# Designing a minibinder against a TetR-like domain

A proline, set in a loop just ahead of a helix rich in glutamate and glutamine, is the landmark of this site. The target is a TetR-like C-terminal domain-containing protein from Paenibacillus, possibly just one domain of it.

Target sequence: MSPRIGLNLQMIVQTAIAIADEHGVQAVTLAVLAQQLKVRSPSLYNHIDGLPGLRREMALAGLHQLKETVMIAAVGRAGDMAIREIFRAYLNFVRKHPGLYEATLYVPEQPDEQLEQLHQNILDLVIQVLSAYHLTDEQLIHATRGLRSVLHGFSSLERSNGFALKEDVDESFEWILNVYVQGLKAMGTTTGA

Starting binder, a 63-residue helical minibinder: DWVDRFVARMSPRLRRALRYALRRAGVLEPTAADYFAAFIALVYGDETARRNRRTYEEQKRRQ

Predicted starting complex, target first:
């Protein structure tokens, strides 16, 4: 129960994010959410369109925060440094908010303007930073796929305890980040015809 | 509609990269729907892009 203020969308979404960060997105149900908020489940429907609507709102919140994370990492930086800071900030975001990050992987059942605008904003920020490497159109697609694959793959493996050997995981991250940056530089110096 | 605005808001560099991908797929004069599908394929994957395109085309036919 929220005796000082009434139930609103922000309270619902923030509570759902807290549950997801602690227990995973799958732990976020309308019943659990109603219990945490001390309301009856029907009260939630005044603010969200069922569990799919809640998943969408969580995705919007997560993508907004990821966009801000990428933007802050890139401000006042260019080339290698901007890429390195984006990689590190992204990993820190996933470590701090693993459930919120998981929520950003939501795939809408139909075209969704708000979700896709946030994805476009993030992608455009990344592409702006990649402009320093003078990539061809083909290379830019590969670089974009590579960035996402490394960040998502590393984060997912780390979350599932996929790095069981004693080697320092942060050193492994910095190693692959350096490989990626060196690859960008090599692509940019071999201008394609 | 919002897909037209979405494509217009893309950075020129992103749009150029997507046009390259579309030309490689045999789409020589891409529409806004083609750019949107290519964007969705880049972000989510081919199955989502095909599904979202079908939904968008169905919605357009009803207008």
């Amino acid at each position: 129960m929220s005796p000082r203020i009434g139930l609103n969308l922000q309270m619902i979404v923030q509570t759902a994010i807290a549950i997801a960060d602690e227990h995973g997105v799958q732990a976020v149900t309308l019943a659990v959410l109603a219990q945490q908020l001390k309301v009856r489940s029907p009260s939630l429907y005044n603010h969200i369109d069922g569990l799919p609507g809640l998943r969408r709102e969580m995705a919007l919140a997560g993508l907004h925060q990821l966009k801000e994370t990428v933007m802050i990492a890139a401000v006042g930086r260019a080339g290698d440094m901007a890429i390195r800071e984006i990689f590190r900030a992204y990993l820190n975001f996933v470590r701090k908010h693993p459930g919120l990050y998981e929520a950003t992987l939501y795939v809408p059942e139909q075209p969704d303007e708000q979700l896709e605008q946030l994805h476009q904003n993030i992608l455009d920020l990344v592409i702006q930073v990649l402009s320093a490497y003078h990539l061809t159109d083909e290379q830019l697609i590969h670089a974009t796929r590579g960035l996402r694959s490394v960040l998502h793959g590393f984060s997912s493996l780390e979350r599932s305890n996929g790095f069981a050997l004693k080697e320092d995981v942060d050193e492994s991250f910095e190693w692959i980040l350096n490989v990626y940056v060196q690859g960008l530089k090599a692509m940019g110096t071999t201008t394609g015809a | 509609d919002w897909v037209d605005r979405f494509v217009a808001r893309m950075s020129p560099r992103l749009r150029r990269a997507l046009r390259y991908a579309l030309r490689r797929a045999g789409v020589l004069e891409p529409t806004a729907a083609d750019y949107f599908a290519a964007f969705i394929a880049l972000v989510y994957g081919d199955e989502t892009a095909r599904r979202n395109r079908r939904t968008y085309e169905e919605q357009k036919r009803r207008q």

Every structure and verdict on binding here comes from computation, with nothing measured. Each round makes one mutation in the reference, the best design so far. Residues numbered above 100 are the target's, and the others are the binder's.

## Round 1

Q: What does isoleucine in place of Thr55, in the binder's fourth helix, do?

A: It is predicted to be beneficial. Threonine rests on the target's Pro111, while isoleucine lies against both Pro111 and Gln110. A larger, nonpolar side chain probably covers the proline ring better. This design becomes the reference.

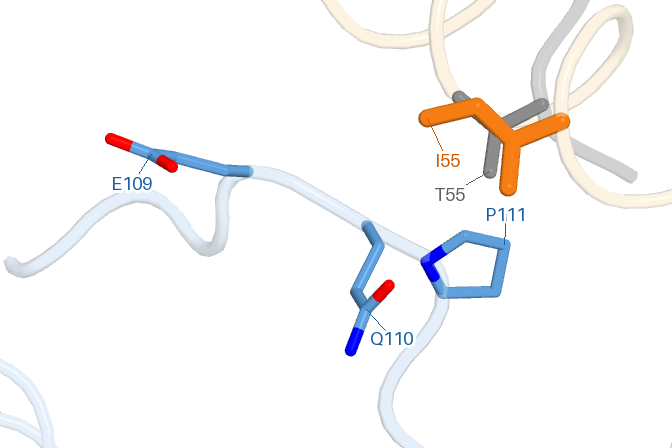
Isoleucine (orange) in place of Thr55 (gray), with the target's Glu109, Gln110 and Pro111 in blue. Here and below, any dashes link polar atoms that lie close in one sampled model; the text follows the consensus of the predictions, so the two can differ.

## Round 2

Q: How does tyrosine in place of Val43, in the third helix, fare?

A: Predicted affinity falls. Valine touches the target's His119 and makes a backbone hydrogen bond to Arg148. Tyrosine contacts both, plus Leu123, but the bond shifts to the His119 backbone, and the binder's Thr48 leaves Val107. The bulky ring may displace its neighbours.

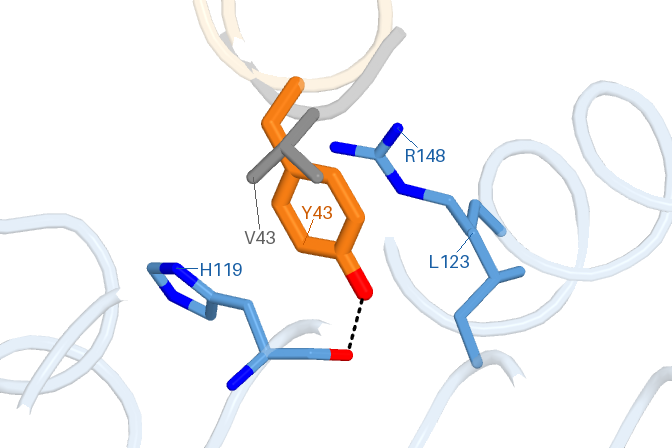
Tyrosine in place of Val43, with the target's His119, Leu123 and Arg148.

## Round 3

Q: What follows from phenylalanine in place of Arg5, in the first helix?

A: The mutation is predicted to be neutral. Arginine's salt bridge to the target's Glu113 disappears, and phenylalanine finds no lasting partner. That bridge apparently contributes little, and the reference stands.

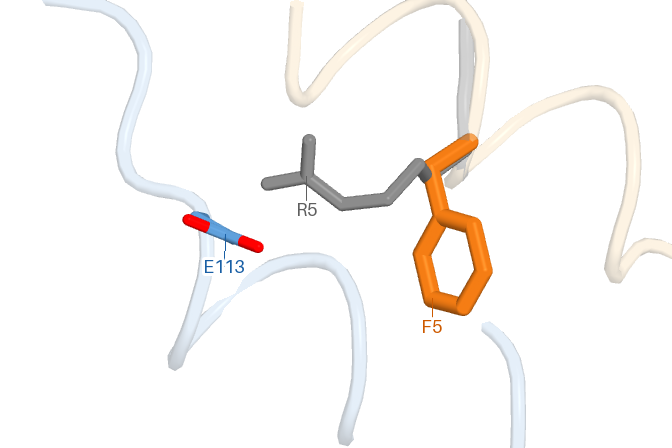
Phenylalanine in place of Arg5, with the target's Glu113.

## Round 4

Q: What is the effect of isoleucine in place of Leu14, in the second helix?

A: The mutant is expected to be a weaker binder. Isoleucine keeps leucine's contacts with the target's Leu123 and Ile127 and adds Asp124, but the binder's Ser11 loses its backbone hydrogen bond and packing there. Branching nearer the backbone may crowd that arrangement.

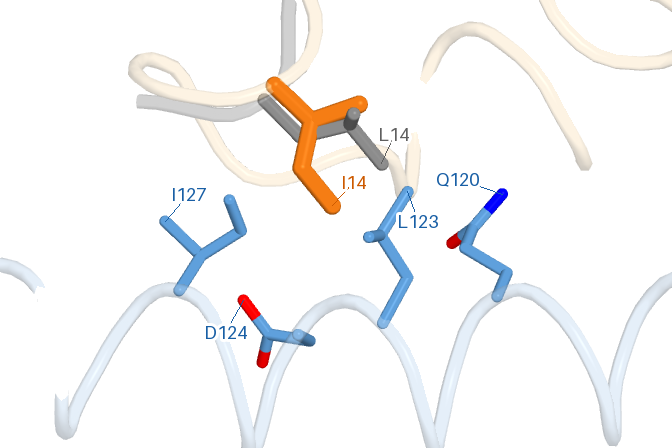
Isoleucine in place of Leu14, with the target's Leu123, Asp124 and Ile127.

## Round 5

Q: What happens with serine in place of Phe6, in the first helix?

A: This is predicted to destabilize the complex. Phenylalanine spreads over the target's Glu116, Gln117 and Gln120, whereas serine only hydrogen-bonds to Gln120. The binder's Tyr44 also lets go of Glu116. Even polar side chains have carbon stems to cover, and serine is probably too small.

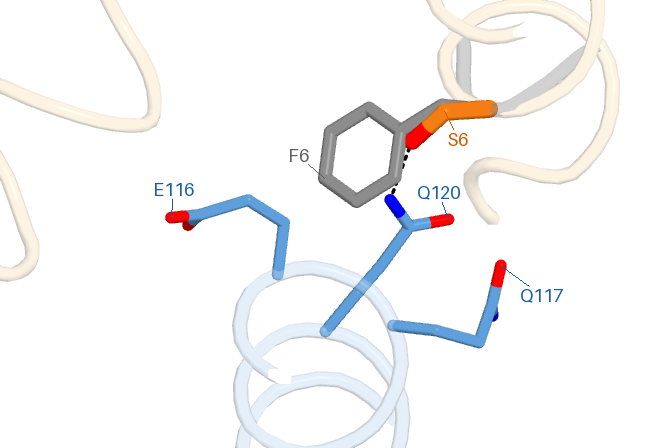
Serine in place of Phe6, with the target's Glu116, Gln117 and Gln120.

## Round 6

Q: How does lysine in place of Arg5 compare?

A: Predicted affinity holds steady, so the reference stays. Despite its positive charge, lysine does not sustain the bridge to the target's Glu113 or any other contact. As with phenylalanine, that pairing looks dispensable.

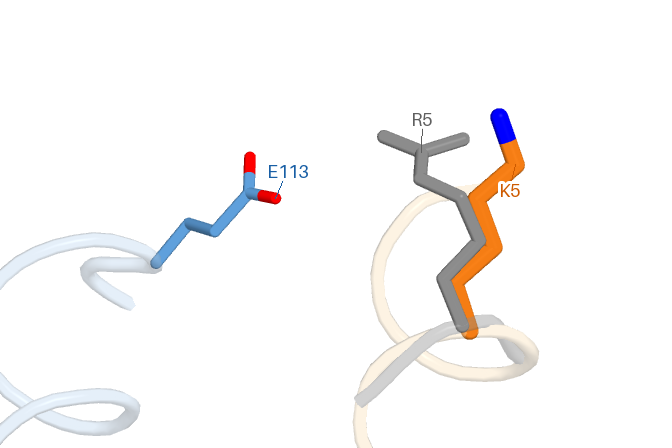
Lysine in place of Arg5, with the target's Glu113.

## Round 7

Q: What comes of serine in place of Arg16, in the second helix?

A: It is predicted to be harmless, though no gain. A hydrogen bond to the target's Asp137 replaces the salt bridge. The binder's Arg13 also pairs with that aspartate, which may make the charge here redundant.

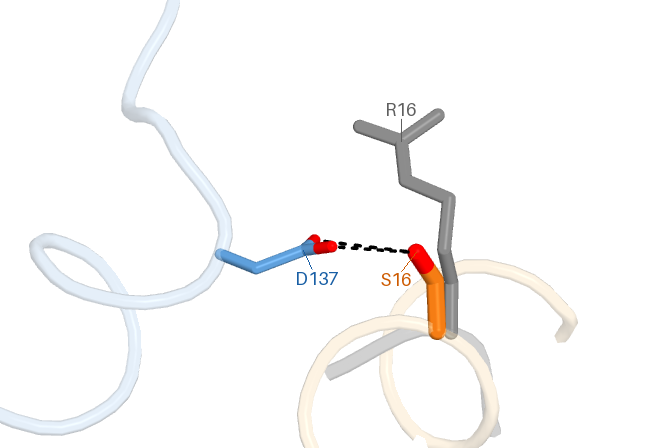
Serine in place of Arg16, with the target's Asp137.

## Round 8

Q: What does arginine in place of Asn52, in the fourth helix, do?

A: The mutation is predicted to be deleterious. Asparagine touches only the target's Pro111, while arginine adds Gln110, a salt bridge to Glu116 and a hydrogen bond to the Pro108 backbone. However, the binder's Arg51 loses its bonds to the backbone of Pro108 and Glu109, and Tyr44 slips off Pro108. The new arginine seems to compete with established neighbours.

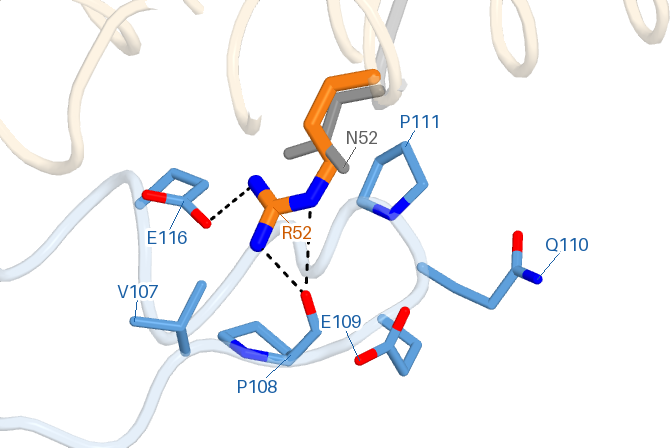
Arginine in place of Asn52, with the target's Pro108, Gln110, Pro111 and Glu116.

## Round 9

Q: And leucine in place of Asn52?

A: Predicted affinity rises. Leucine covers the target's Gln110 as well as Pro111, and the binder's Gln59 gains a hydrogen bond to Gln110, although Phe36 leaves Pro111. A compact nonpolar group plausibly suits the proline without disturbing Arg51. This becomes the reference, with Ile55 retained.

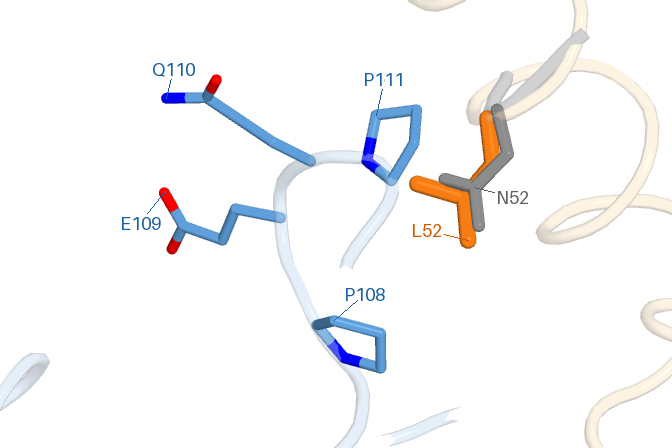
Leucine in place of Asn52, with the target's Gln110 and Pro111.

## Round 10

Q: How does tryptophan in place of Phe6 fare?

A: It is predicted to be neutral and is not adopted. Tryptophan covers the same target residues as phenylalanine and adds a hydrogen bond to the Glu116 backbone, while the binder's Arg5 loses its bridge. Taken with serine, this suggests that broad coverage matters and either ring supplies it.

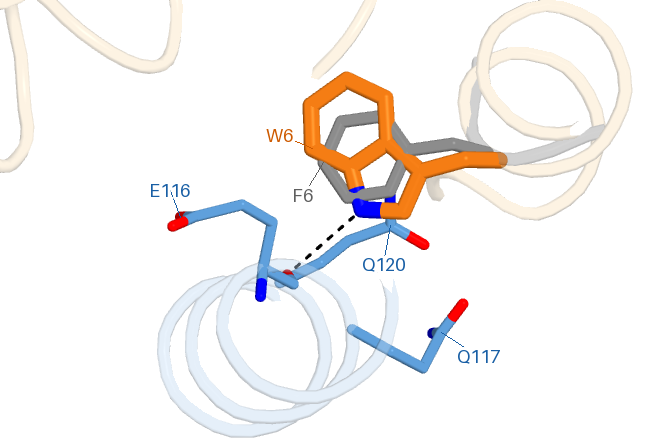
Tryptophan in place of Phe6, with the target's Glu116, Gln117 and Gln120.

## Round 11

Q: What follows from histidine in place of Tyr20, in the second helix?

A: Predicted affinity is about the same, and tyrosine stays. Histidine still touches the target's Asp137 and Glu138 but gives up Ile141 and the hydrogen bond to Glu138. The binder's Ala17 now meets Ile141 and Arg24 pairs with Glu138, perhaps compensating.

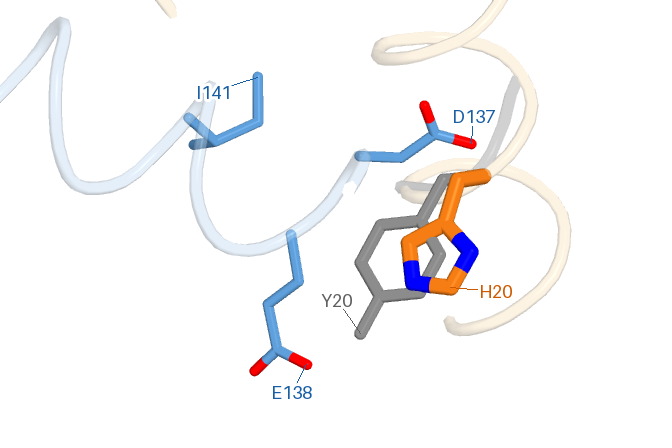
Histidine in place of Tyr20, with the target's Asp137, Glu138 and Ile141.

## Round 12

Q: What about lysine in place of Gln59, in the fourth helix?

A: The mutant is expected to bind about as well as the reference, which stands. Both side chains hydrogen-bond to the target's Gln110, so either donor appears to serve.

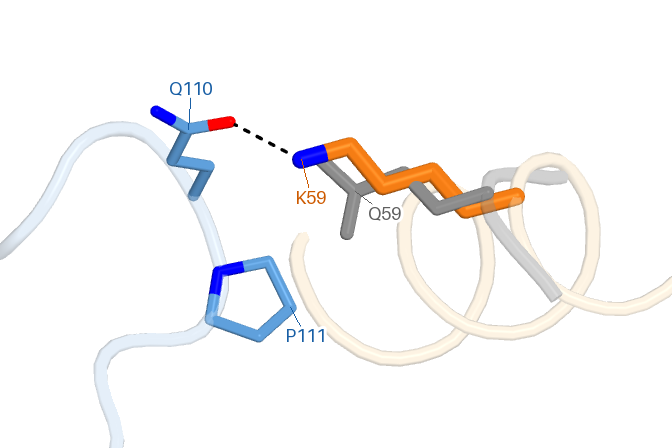
Lysine in place of Gln59, with the target's Gln110 and Pro111.

## Round 13

Q: What is the effect of arginine in place of Ile40, in the third helix?

A: It is predicted to be very harmful. Isoleucine lies against the target's Glu116, and arginine adds a salt bridge there and a hydrogen bond to the Pro108 backbone. The binder's Arg51 loses its own bond to Pro108, Thr48 leaves Val107, and Arg9 loses a bridge it makes to Glu113 in this reference. Burying a long charged group probably disrupts the fit, echoing round 8.

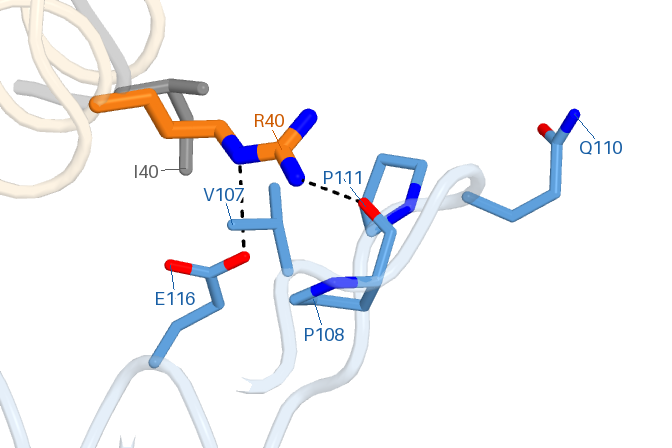
Arginine in place of Ile40, with the target's Val107, Pro108 and Glu116.

## Round 14

Q: What happens with glutamine in place of Arg13, in the second helix?

A: The change is predicted to be neutral and is set aside. Arginine touches the target's Ile127 and Leu140, bonds to the backbone of Leu135 and Thr136, and pairs with Asp137. Glutamine keeps only Ile127, so that elaborate network seems to add little.

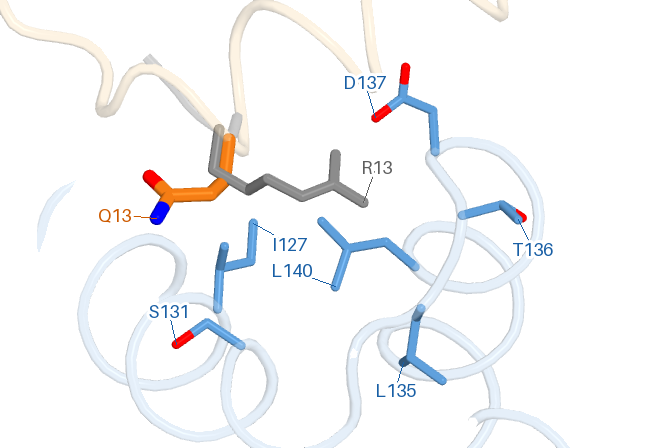
Glutamine in place of Arg13, with the target's Ile127, Leu135, Thr136, Asp137 and Leu140.

## Round 15

Q: How does leucine in place of Arg9, in the first helix, compare?

A: Predicted affinity falls sharply. Arginine bridges to the target's Glu113 and hydrogen-bonds to Gln117, whereas leucine makes no lasting contact. The binder's Trp2, Val43 and Thr48 also lose contacts with Asp112, Arg148 and Val107, respectively. A nonpolar group beside this acidic, polar surface may unsettle the whole pose.

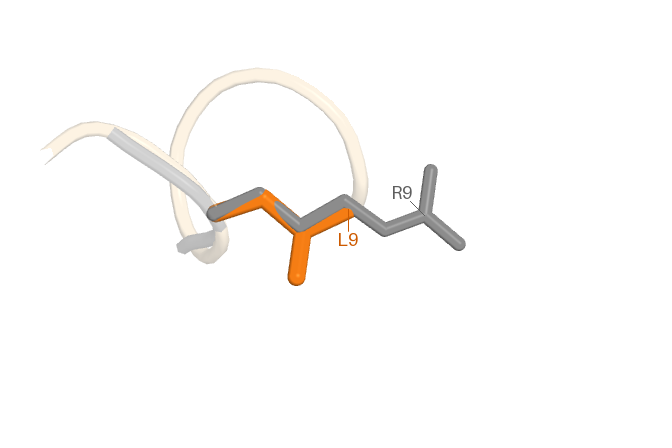
Leucine in place of Arg9, with the old binder overlaid on the new pose and no target residue near enough to draw.

## Round 16

Q: What comes of methionine in place of Arg13?

A: It is predicted to be harmless, without displacing the reference. Methionine drops arginine's polar bonds and lies against the target's Ile127, Ser131 and Leu140. Every residue tried here reaches Ile127, which may matter more than charge.

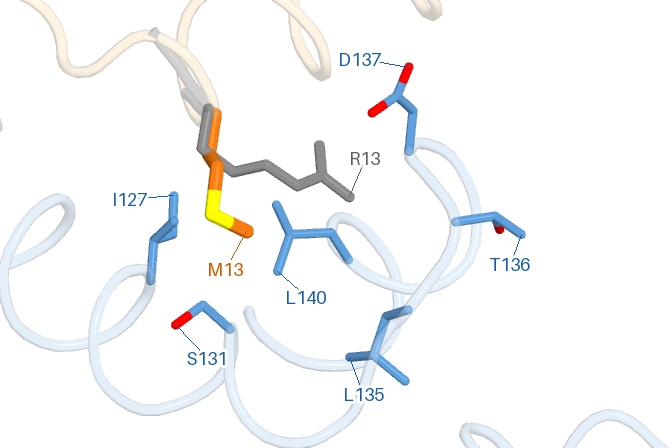
Methionine in place of Arg13, with the target's Ile127, Ser131 and Leu140.

## Round 17

Q: What does valine in place of Ile55 do?

A: Predicted affinity is essentially unchanged, so isoleucine remains. In this reference it touches only the target's Pro111. Valine meets Gln110 too, and the binder's Phe36 returns to Pro111 as Leu52 leaves it. Since valine resembles threonine in size, round 1 probably owes more to nonpolar character than to bulk.

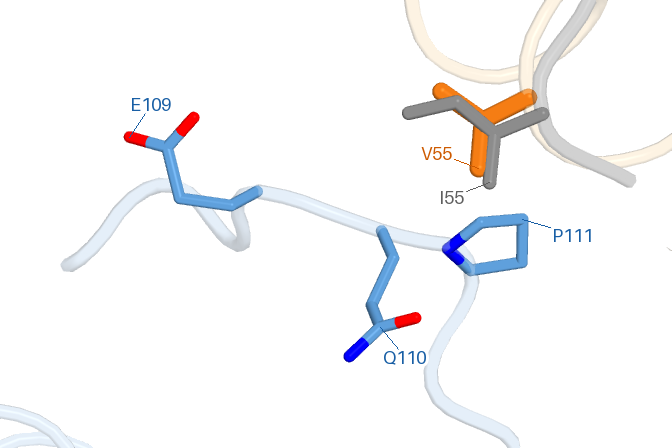
Valine in place of Ile55, with the target's Gln110 and Pro111.

## Round 18

Q: How does lysine in place of Arg9 fare?

A: The mutation is predicted to be neutral and is not kept. Lysine loses arginine's bonds and only grazes the target's Gln117, Gln120 and Asp124. Those bonds therefore cannot by themselves explain leucine's result. Positive charge near an acidic surface may be what counts.

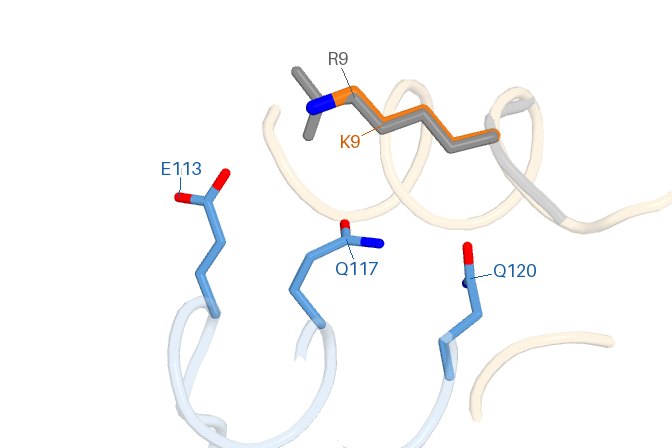
Lysine in place of Arg9, with the target's Glu113, Gln117 and Gln120.

## The resulting design

The best design comes from round 9, with isoleucine in place of Thr55 and leucine in place of Asn52. It is expected to be a much stronger binder than the start, and its interface is modelled with confidence.

Final sequence: DWVDRFVARMSPRLRRALRYALRRAGVLEPTAADYFAAFIALVYGDETARRLRRIYEEQKRRQ

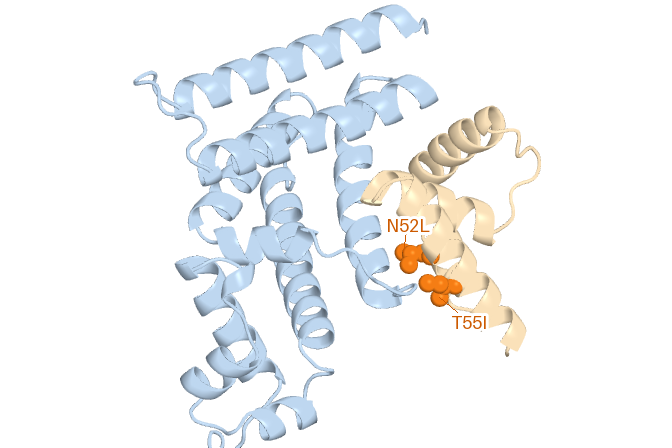
The final complex, with the target pale blue, the binder pale orange and the mutated side chains as orange spheres.

## What this target wants

The predictions favor nonpolar side chains against the target's Gln110 and Pro111: leucine at binder position 52, and isoleucine or valine at 55. Along the adjoining target helix, they favor an aromatic ring at 6, arginine or lysine at 9, leucine at 14, and compact aliphatic residues at 40 and 43. Positions 5, 13, 16, 20 and 59 tolerate the substitutions tried, each made singly.

They disfavor arginine at 40 or 52, where a new salt bridge to the target's Glu116 comes at the expense of the binder's Arg51 and its hold on the loop backbone. Serine at 6, leucine at 9, isoleucine at 14 and tyrosine at 43 are also predicted to weaken binding. An added contact is best judged alongside what its neighbours lose.